The target is VapD, a protein from Campylobacterales; the sequence here may be a single domain of it.

Target sequence: MSLSRKAINFDLSTNELKKRFSNTAEAYNQIKGFMLQNGFEHRQYSGYTSNEVMDEKQIDLLAKRLSRQFPWLPDCVQKFDVTDIGEQHDLTHLLSKNQQKIKAPDKQANLDRQEALKQKIEKIAKSSKMEKYRSSKSKDIER

Starting antibody Fv: VH: QITLKESGPTLVKPTQTLTLTCTFSGFSRSLQVNNVSWIRQPPGKALEWLALIFGRDKNMNNPSLKSRLTVTKDTSKNQVVLTMTNMDPVDTATYYCARRMFFNILHYWGQGTLVTVSS VL: DIQMTQSPSSLSTSVGDRVTITCRASQGYVYNLAWYQQKPGKAPKLLIYEEDILTSGVASRFSGSGSGTDFTFTISSLQPEDVATYFCQQSQNLPSTFGQGTKLEIK

The two are predicted to dock like this:
């Protein structure tokens, strides 16, 4: 486990939760409160992402604190997994109605990317002395 | 390198509202303005925890201060703002913002700002 | 609320001496106990967290111990730069609460 931001997911046994909670959502709400207070953000379902980079020792301490805070948790957990993750970007604006109404596609940036690709392909063809790469790269994106 | 700095008035009259700003640098934007605590220390006295902002919009305020406290954040400015209403001379203290790390550990503290409440 | 009571309130001792400061919680079985050092005009510095874990970059002469309601902070061999006020913090229950502090001075 490397030093990185972490994504954490809980998988709890509904059958074991029902033995301890009249509303099983309460168990997930208790975990959520704890995780939010301990430097995580809630994702969908039972997933959480850390705000800071973490190492294995810090994950071990998190598990220890969870078990201390929620004595019921060891009996109910089926999976507690951790994934190394990179930086998170919020790109919601790329899908907003305002983005679709206000901006036309940037044709010049697309042309520049297409030209950069064309130049890269030409360099490969020259260095290999094989001209097999030149097909179909001229697709017209200006329609 | 993470830094925090408190800014705001150093002198406030009784009954006025105090507004303090904590400005962050050295983080990515999404990591800089979350999990922040406000703590105060009256001269010669113990530290007192005031409030925590965490998650998307969650606040927890010290219940001894009831509804006098509001904490908000502005991610675009890398700022967290404390508002405390109806100031009284007993609220004279050095006010700190601190970034809360895992396990309620306060690793990153601002230098503090002394706020004096007097007529 | 959990109150934290420190002892002693002040302490004057010699360089090289062993220093012991205690915190007692008013109730419960307390986890998430931290120890801080604060020099005049400065923000607190975290030394120990989770009762006994030394913060990275903090000198090994500092240590913490204890469980339940009784906790101890120790400086194994006092150095001149250790002149400060020391205090504990519980963060198990909100509101998080601090001990009133122990002023440490050199004779």
């Amino acid at each position: 486990m490397s030093l990185s931001r972490k994504a954490i997911n809980f998988d709890l046994s509904t059958n074991e939760l029902k033995k301890r909670f009249s509303n099983t959502a309460e168990a997930y709400n208790q975990i959520k409160g704890f995780m939010l207070q301990n430097g995580f953000e809630h994702r969908q379902y039972s997933g959480y992402t850390s705000n800071e980079v973490m190492d294995e020792k810090q994950i071990d301490l998190l598990a220890k604190r969870l078990s201390r805070q929620f004595p019921w948790l060891p009996d109910c957990v089926q999976k507690f997994d951790v994934t190394d993750i990179g930086e998170q970007h919020d790109l919601t604006h790329l899908l907003s109605k305002n983005q679709q109404k206000i901006k036309a596609p940037d044709k010049q940036a697309n042309l520049d990317r297409q030209e950069a690709l064309k130049q890269k392909i030409e360099k490969i063809a020259k260095s290999s002395k094989m001209e097999k790469y030149r097909s179909s790269k001229s697709k017209d994106i200006e329609r | 390198q993470i830094t925090l700095k408190e800014s705001g008035p150093t002198l406030v009259k009784p009954t006025q509202t105090l507004t303090l700003t904590c400005t962050f640098s050295g983080f990515s934007r999404s990591l800089q303005v979350n999990n922040v605590s406000w703590i105060r220390q009256p001269p010669g006295k113990a530290l007192e925890w005031l409030a925590l902002i965490f998650g998307r919009d969650k606040n927890m305020n010290n219940p001894s201060l009831k509804s006098r406290l509001t904490v908000t954040k502005d991610t675009s400015k890398n700022q967290v703002v404390l508002t405390m209403t109806n100031m009284d001379p007993v609220d004279t203290a050095t006010y700190y913002c601190a970034r809360r790390m895992f396990f309620n550990i306060l690793h990153y503290w601002g230098q503090g700002t002394l706020v004096t409440v007097s007529s | 609320d959990i109150q934290m009571t420190q002892s002693p309130s002040s302490l004057s001792t010699s360089v090289g001496d062993r220093v012991t400061i205690t915190c007692r919680a008013s109730q419960g079985y307390v986890y998430n106990l931290a120890w801080y050092q604060q020099k005049p005009g400065k923000a607190p510095k975290l030394l120990i967290y989770e009762e006994d874990i030394l913060t990275s970059g903090v000198a090994s002469r500092f240590s913490g111990s204890g469980s339940g309601t009784d906790f101890t902070f120790t400086i194994s061999s006092l150095q001149p730069e250790d002149v400060a006020t020391y205090f504990c913090q519980q963060s198990q229950n909100l509101p998080s609460t601090f001990g009133q502090g122990t002023k440490l001075e050199i004779k």

The site considered spans helices, strands and neighboring loops. Binder residues are marked HC (heavy chain) or LC (light chain) and numbered sequentially along each chain; unmarked residues are VapD's. All structures and outcomes are computed predictions, untested by experiment. Each variant is compared with its parent, the best design so far.

## Variant 1

Problem: Would HC Leu31Asn/Lys58Trp be predicted to bind less well than the parent?

Solution: Yes, less well. Neither design docks convincingly, so contacts cannot explain the effect of these CDR-H1 and CDR-H2 mutations.

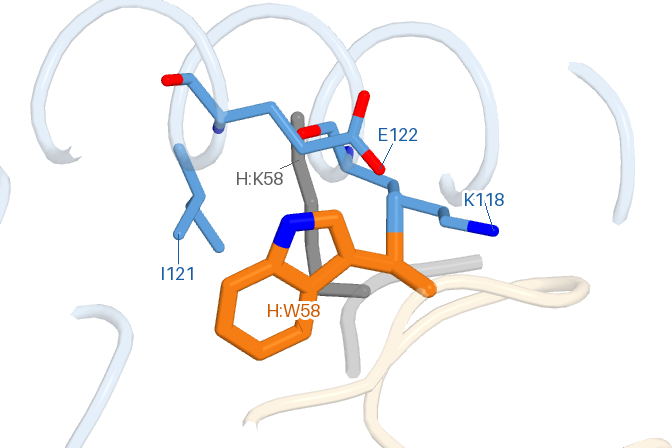
Overlay of HC Lys58Trp with Lys118, Ile121 and Glu122 (old side chain gray, new orange, target residues blue). Only one of the repeated predictions is pictured each time, with dashes for its possible hydrogen bonds; only those that persist from model to model count as bonds in the text.

## Variant 2

Problem: Would HC Leu31Gly/Asn34Phe/Met60Thr be expected to mature affinity?

Solution: Yes, predicted affinity improves, and this becomes the parent. The antibody now has a credible placement, yet none of the new residues touches VapD consistently. An indirect effect on CDR-H1 or CDR-H2 shape is possible.

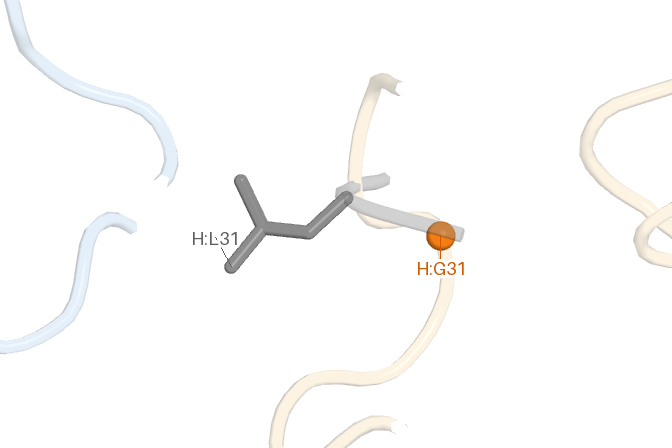
Overlay of HC Leu31Gly, with no target residue near enough to draw.

## Variant 3

Problem: If we make HC Ser30Glu/Phe102Pro/Phe103Met, do we lose predicted affinity?

Solution: No, we gain it, and all three carry forward. In CDR-H3, HC Phe102 lies against Asn38 and Gln58; the proline instead meets Glu52 and Met54, its backbone hydrogen-bonding to Gln58. HC Met103 retains the phenylalanine's packing against Gln58, Leu61, Leu62 and Arg65, adds Asn38 and Met54, and bonds backbone to backbone with Asn38.

HC Glu30, like the serine, makes no lasting contact. Elsewhere, HC Asn104 bonds to Asn38 and LC Tyr49 reaches Leu61, while HC Val33 and HC Asn35 lose hydrogen bonds. Rigid proline beside flexible methionine may fit this partly hydrophobic surface better, though neither is tested alone.

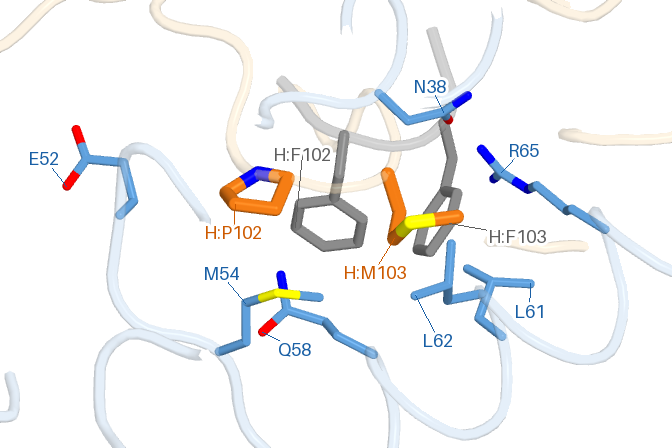
HC Phe102Pro/Phe103Met with Asn38, Glu52, Met54, Gln58, Leu61, Leu62 and Arg65.

## Variant 4

Problem: Is modelled binding diminished in HC Arg29Tyr/Gln32Tyr/Lys58Glu?

Solution: Yes, diminished. Replacing HC Arg29 removes a like charge near Arg5 but leaves no stable contact. HC Tyr32 trades glutamine's hydrogen bonds to Glu52 and the Asn51 backbone for packing against Arg5 and Val53, and HC Glu58 loses lysine's marginal touch on Leu36. The antibody shifts, breaking CDR-H3 bonds to Gln58 and Asn38; these losses may outweigh the new packing.

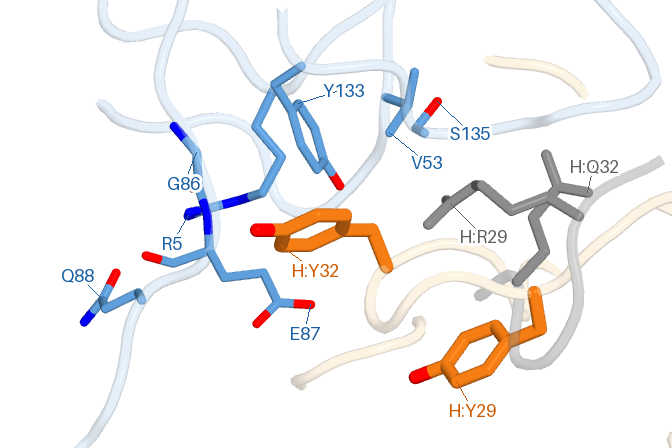
Overlay of HC Arg29Tyr/Gln32Tyr with Arg5, Val53 and Gln88.

## Variant 5

Problem: What does HC Arg29Gln/Asn104Ser plus LC Tyr31Val do to predicted affinity?

Solution: It lowers it. HC Gln29 is disengaged, and the shorter HC Ser104 only grazes Arg65 where asparagine bonds to Asn38. LC Val31 keeps contact with Arg68 and adds Arg65. The antibody moves and HC Met103 loses its backbone bond to Asn38, a plausible cost.

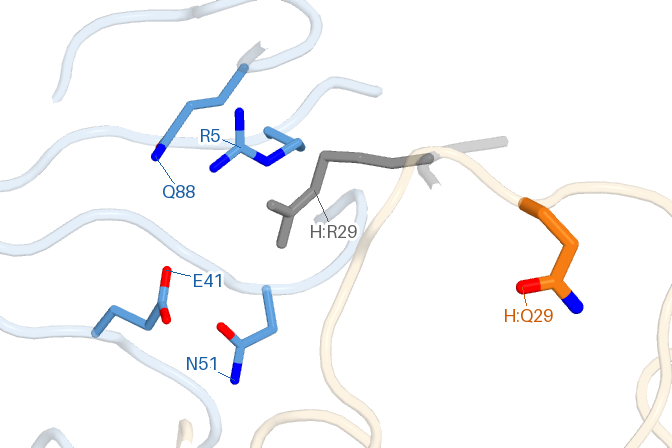
HC Arg29Gln with Arg5, Glu41, Asn51 and Gln88.

## Variant 6

Problem: Is HC Phe34Asn/Met103Ser plus LC Glu50Trp predicted to hold onto VapD as well as before?

Solution: No, far less well, with no reliable docking. In the parent, HC Phe34 rests on Glu52, HC Met103 covers Leu61 and Leu62, and LC Glu50 forms salt bridges with Arg65 and Arg68. Losing nonpolar bulk and charge pairing together probably hurts.

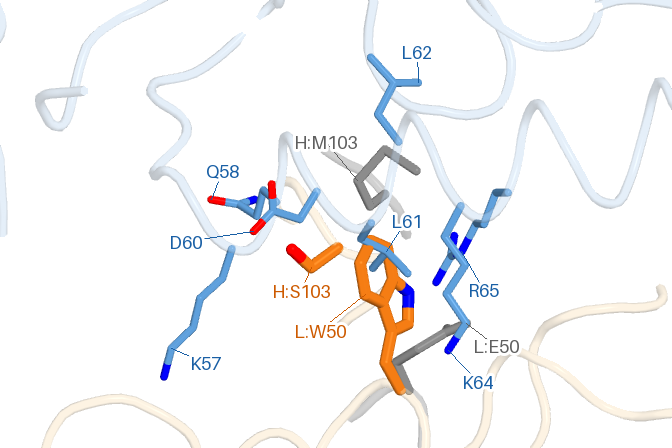
Overlay of HC Met103Ser and LC Glu50Trp with Gln58, Leu61, Leu62 and Arg65.

## Variant 7

Problem: Would HC Phe34His plus LC Ile53Gln be expected to bind less well than the parent?

Solution: Yes, much less well, and its placement is uncertain. Both positions become more polar, but the parent's modest contacts, HC Phe34 against Glu52 and LC Ile53 brushing Lys57, hardly explain so large a drop.

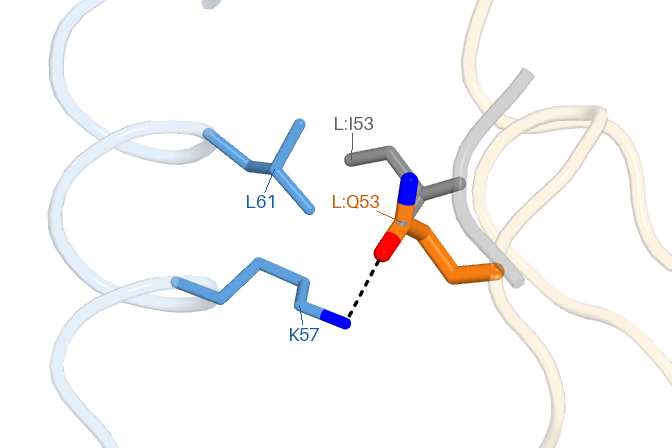
LC Ile53Gln with Lys57 and Leu61.

## Variant 8

Problem: Would HC Asn35Arg plus LC Tyr31Lys count as affinity-maturing in the model?

Solution: Yes, predicted affinity rises greatly, making this the parent. HC Arg35 packs against Gly39, which asparagine only skims. LC Lys31 replaces tyrosine's packing on Arg68 with a seemingly unfavorable like charge.

The antibody repositions: LC Ile53 gains Leu61 and LC Ser56 hydrogen-bonds to Asp55, while HC Asn104 loses its bond to Asn38 and LC Asn32 its packing on Arg65. The benefit may come from this new seating, and neither mutation alone can be credited.

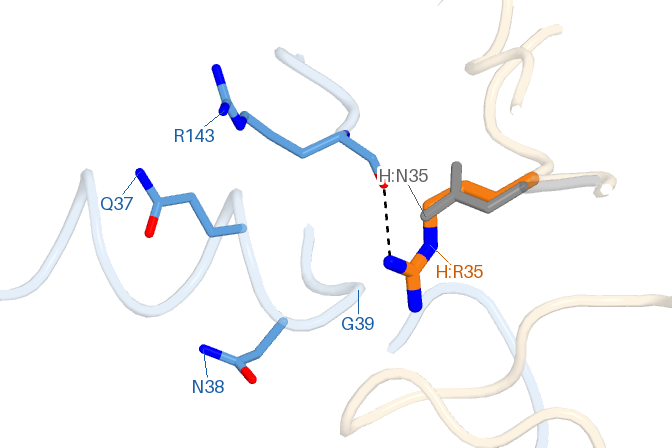
Overlay of HC Asn35Arg with Gln37, Asn38 and Gly39.

## Variant 9

Problem: If we make HC Gly31Asp/Met101Arg, do we lose predicted affinity?

Solution: Yes, it falls steeply, leaving no dependable complex. HC Met101 packs against Glu52, so arginine might seem a natural partner, but HC Arg99 already pairs with that acid. HC Gly31 has no persistent contact, though its flexibility may matter.

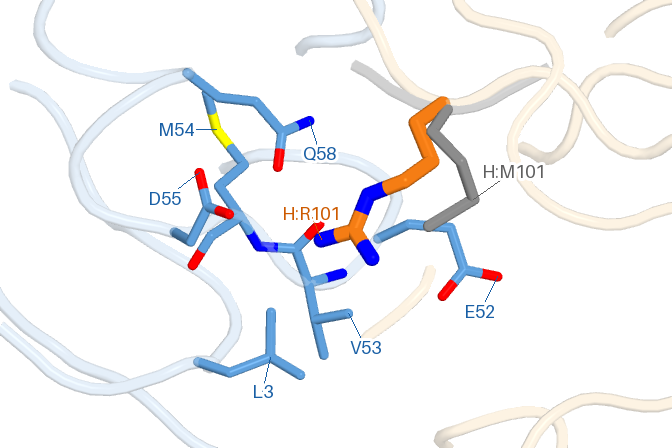
Overlay of HC Met101Arg with Glu52, Val53 and Met54.

## Variant 10

Problem: Is computed binding diminished in HC Thr60Asp/Met103Gln?

Solution: Yes, severely, and docking is unresolved. HC Thr60 makes no regular contact, whereas HC Met103 nestles against Leu61 and Leu62. Glutamine has similar length, but its amide probably suits those leucines poorly.

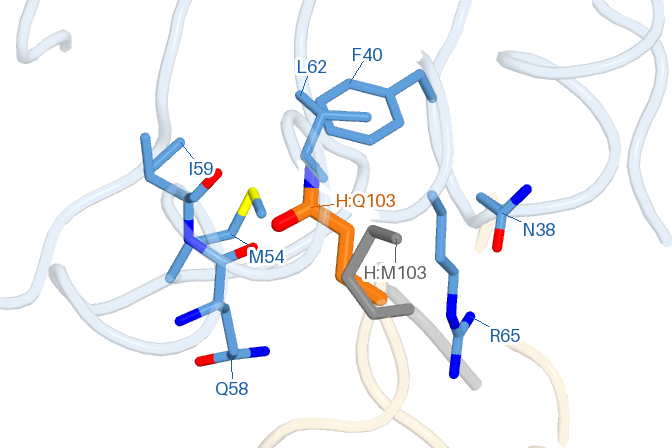
Overlay of HC Met103Gln with Asn38, Gln58, Leu62 and Arg65.

## Variant 11

Problem: What does HC Gly31Asp plus LC Val30Leu do to expected affinity?

Solution: It lowers it sharply, with no trustworthy placement. Neither original residue steadily touches VapD, so contacts offer no explanation. Variant 9 shares HC Gly31Asp, suggesting that CDR-H1 tolerates aspartate poorly here.

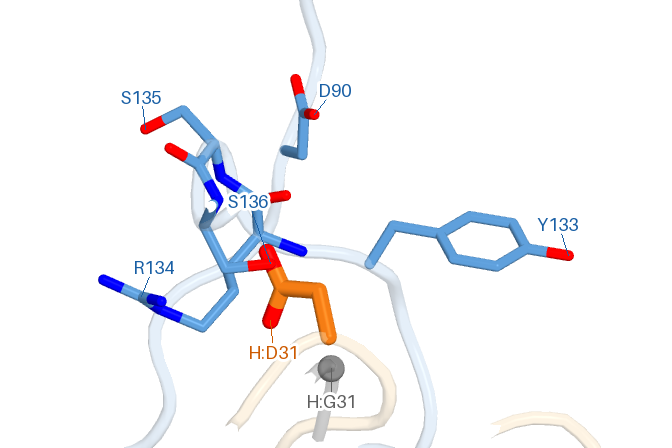
Overlay of HC Gly31Asp with Asp90, Tyr133 and Arg134.

## Variant 12

Problem: Does HC Gly31Asp/Met103Gln plus LC Val30Leu hold on as well as the parent in the model?

Solution: No, its predicted hold is far weaker and its position unclear. It combines the mutations of variant 11 with a polar replacement for HC Met103, presumably sacrificing packing against the leucines.

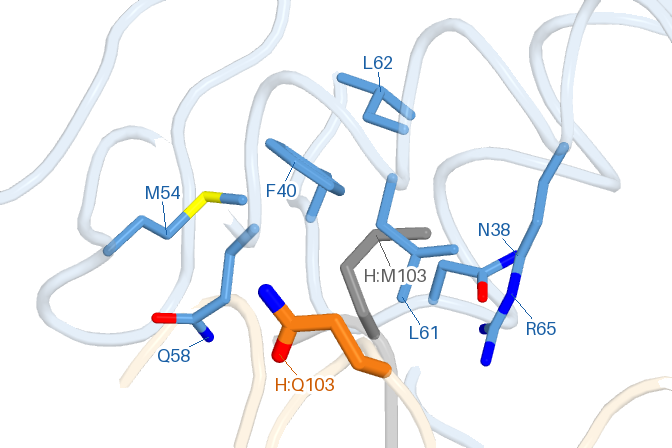
Overlay of HC Met103Gln with Asn38, Leu61 and Leu62.

## Variant 13

Problem: Would HC Gly31Asp/Met103Gln/Ile105Pro be predicted to bind less well than the parent?

Solution: Yes, far less well, without a settled binding mode. HC Ile105 and HC Met103 both lean on Gln58 in the parent. Proline could distort CDR-H3, but its effect cannot be separated from the others.

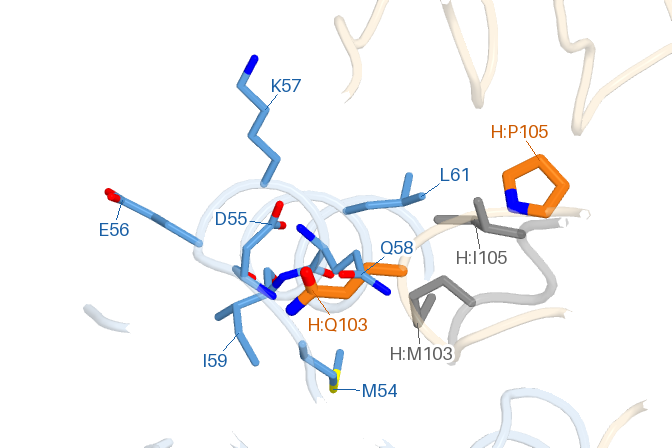
Overlay of HC Met103Gln/Ile105Pro with Met54, Gln58 and Leu61.

## Variant 14

Problem: Would HC Met101Arg/Met103Gln be expected to mature affinity?

Solution: No, predicted affinity erodes heavily, and no clear docking emerges. The methionines facing Glu52 and the leucines both become polar. HC Gly31 is intact, so these CDR-H3 mutations together suffice for the loss.

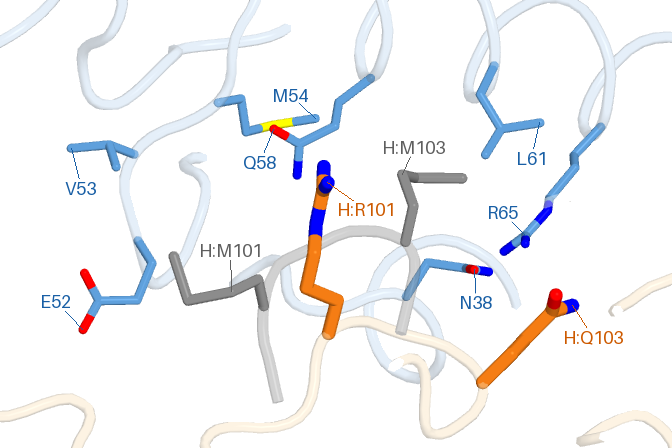
Overlay of HC Met101Arg/Met103Gln with Asn38, Glu52 and Leu61.

## Variant 15

Problem: If we make HC Ser28Asp/Arg29Gln plus LC Tyr49Gln, do we lose modelled affinity?

Solution: Yes, a great deal, along with any reliable placement. HC Ser28 has no firm contact, but in this parent HC Arg29, despite nearby Arg5, forms a salt bridge with Glu41 and a hydrogen bond with Gln88. Framework residue LC Tyr49 lies against Leu61. Glutamines supply neither the charge nor the ring, which may explain the loss.

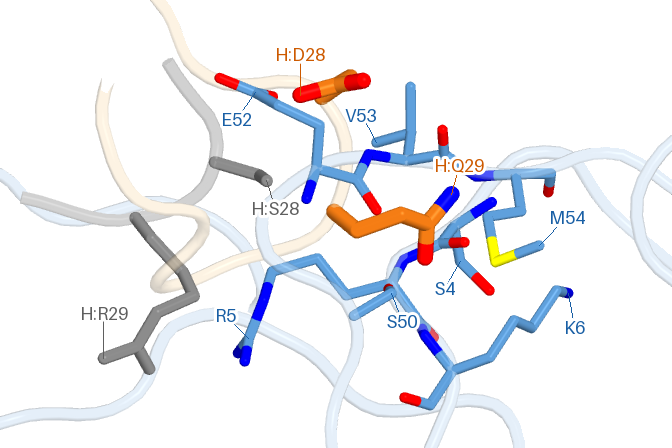
Overlay of HC Ser28Asp/Arg29Gln with Arg5, Ser50 and Glu52.

## Variant 16

Problem: Is predicted binding diminished in HC Phe34Leu/Phe54Tyr plus LC Asn32Phe?

Solution: Yes, greatly, and the complex is poorly defined. In the parent, HC Phe54 meets Glu142, LC Asn32 grazes Arg65, and HC Phe34 no longer has a consistent contact. Crowding or altered loop support is possible, but the contacts do not settle it.

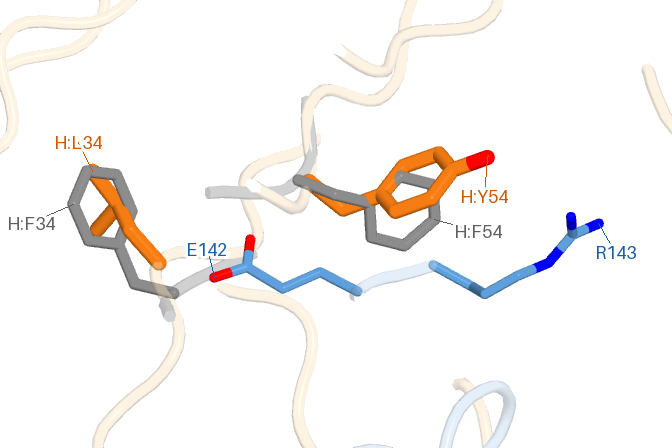
Overlay of HC Phe34Leu/Phe54Tyr with Glu142 and Arg143.

## What VapD wants from a binder

The best design is variant 8, carrying HC Ser30Glu/Leu31Gly/Asn34Phe/Asn35Arg/Met60Thr/Phe102Pro/Phe103Met and LC Tyr31Lys. It is predicted to bind far better than the start, with moderate confidence in its interface.

Final sequence: VH: QITLKESGPTLVKPTQTLTLTCTFSGFSREGQVFRVSWIRQPPGKALEWLALIFGRDKNTNNPSLKSRLTVTKDTSKNQVVLTMTNMDPVDTATYYCARRMPMNILHYWGQGTLVTVSS VL: DIQMTQSPSSLSTSVGDRVTITCRASQGYVKNLAWYQQKPGKAPKLLIYEEDILTSGVASRFSGSGSGTDFTFTISSLQPEDVATYFCQQSQNLPSTFGQGTKLEIK

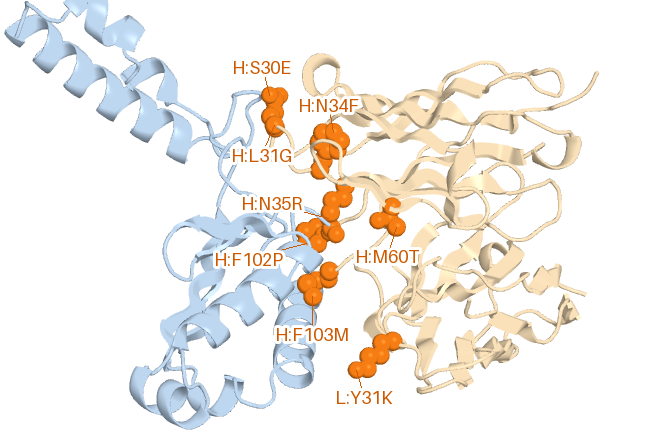
The final complex, with VapD pale blue, the binder pale orange and side chains differing from the start as orange spheres.

The predictions favor a largely nonpolar CDR-H3 tip: HC Met101 and HC Pro102 against Glu52, HC Ile105 against Gln58, and HC Met103 against Leu61 and Leu62, its backbone bonded to Asn38. LC Tyr49 and LC Ile53 extend the hydrophobic cover over Leu61.

Around this center, they favor complementary charges: HC Arg29 with Glu41, HC Arg99 with Glu52, and LC Glu50 with Arg65 and Arg68. HC Arg35 and LC Lys31 are favored as a pair.

Because mutations come in groups, advice on single positions is inference. The predictions argue against polar replacements for the CDR-H3 methionines, against removing salt bridges, and against replacing HC Gly31 or HC Phe34, which may shape their loop without steadily touching VapD.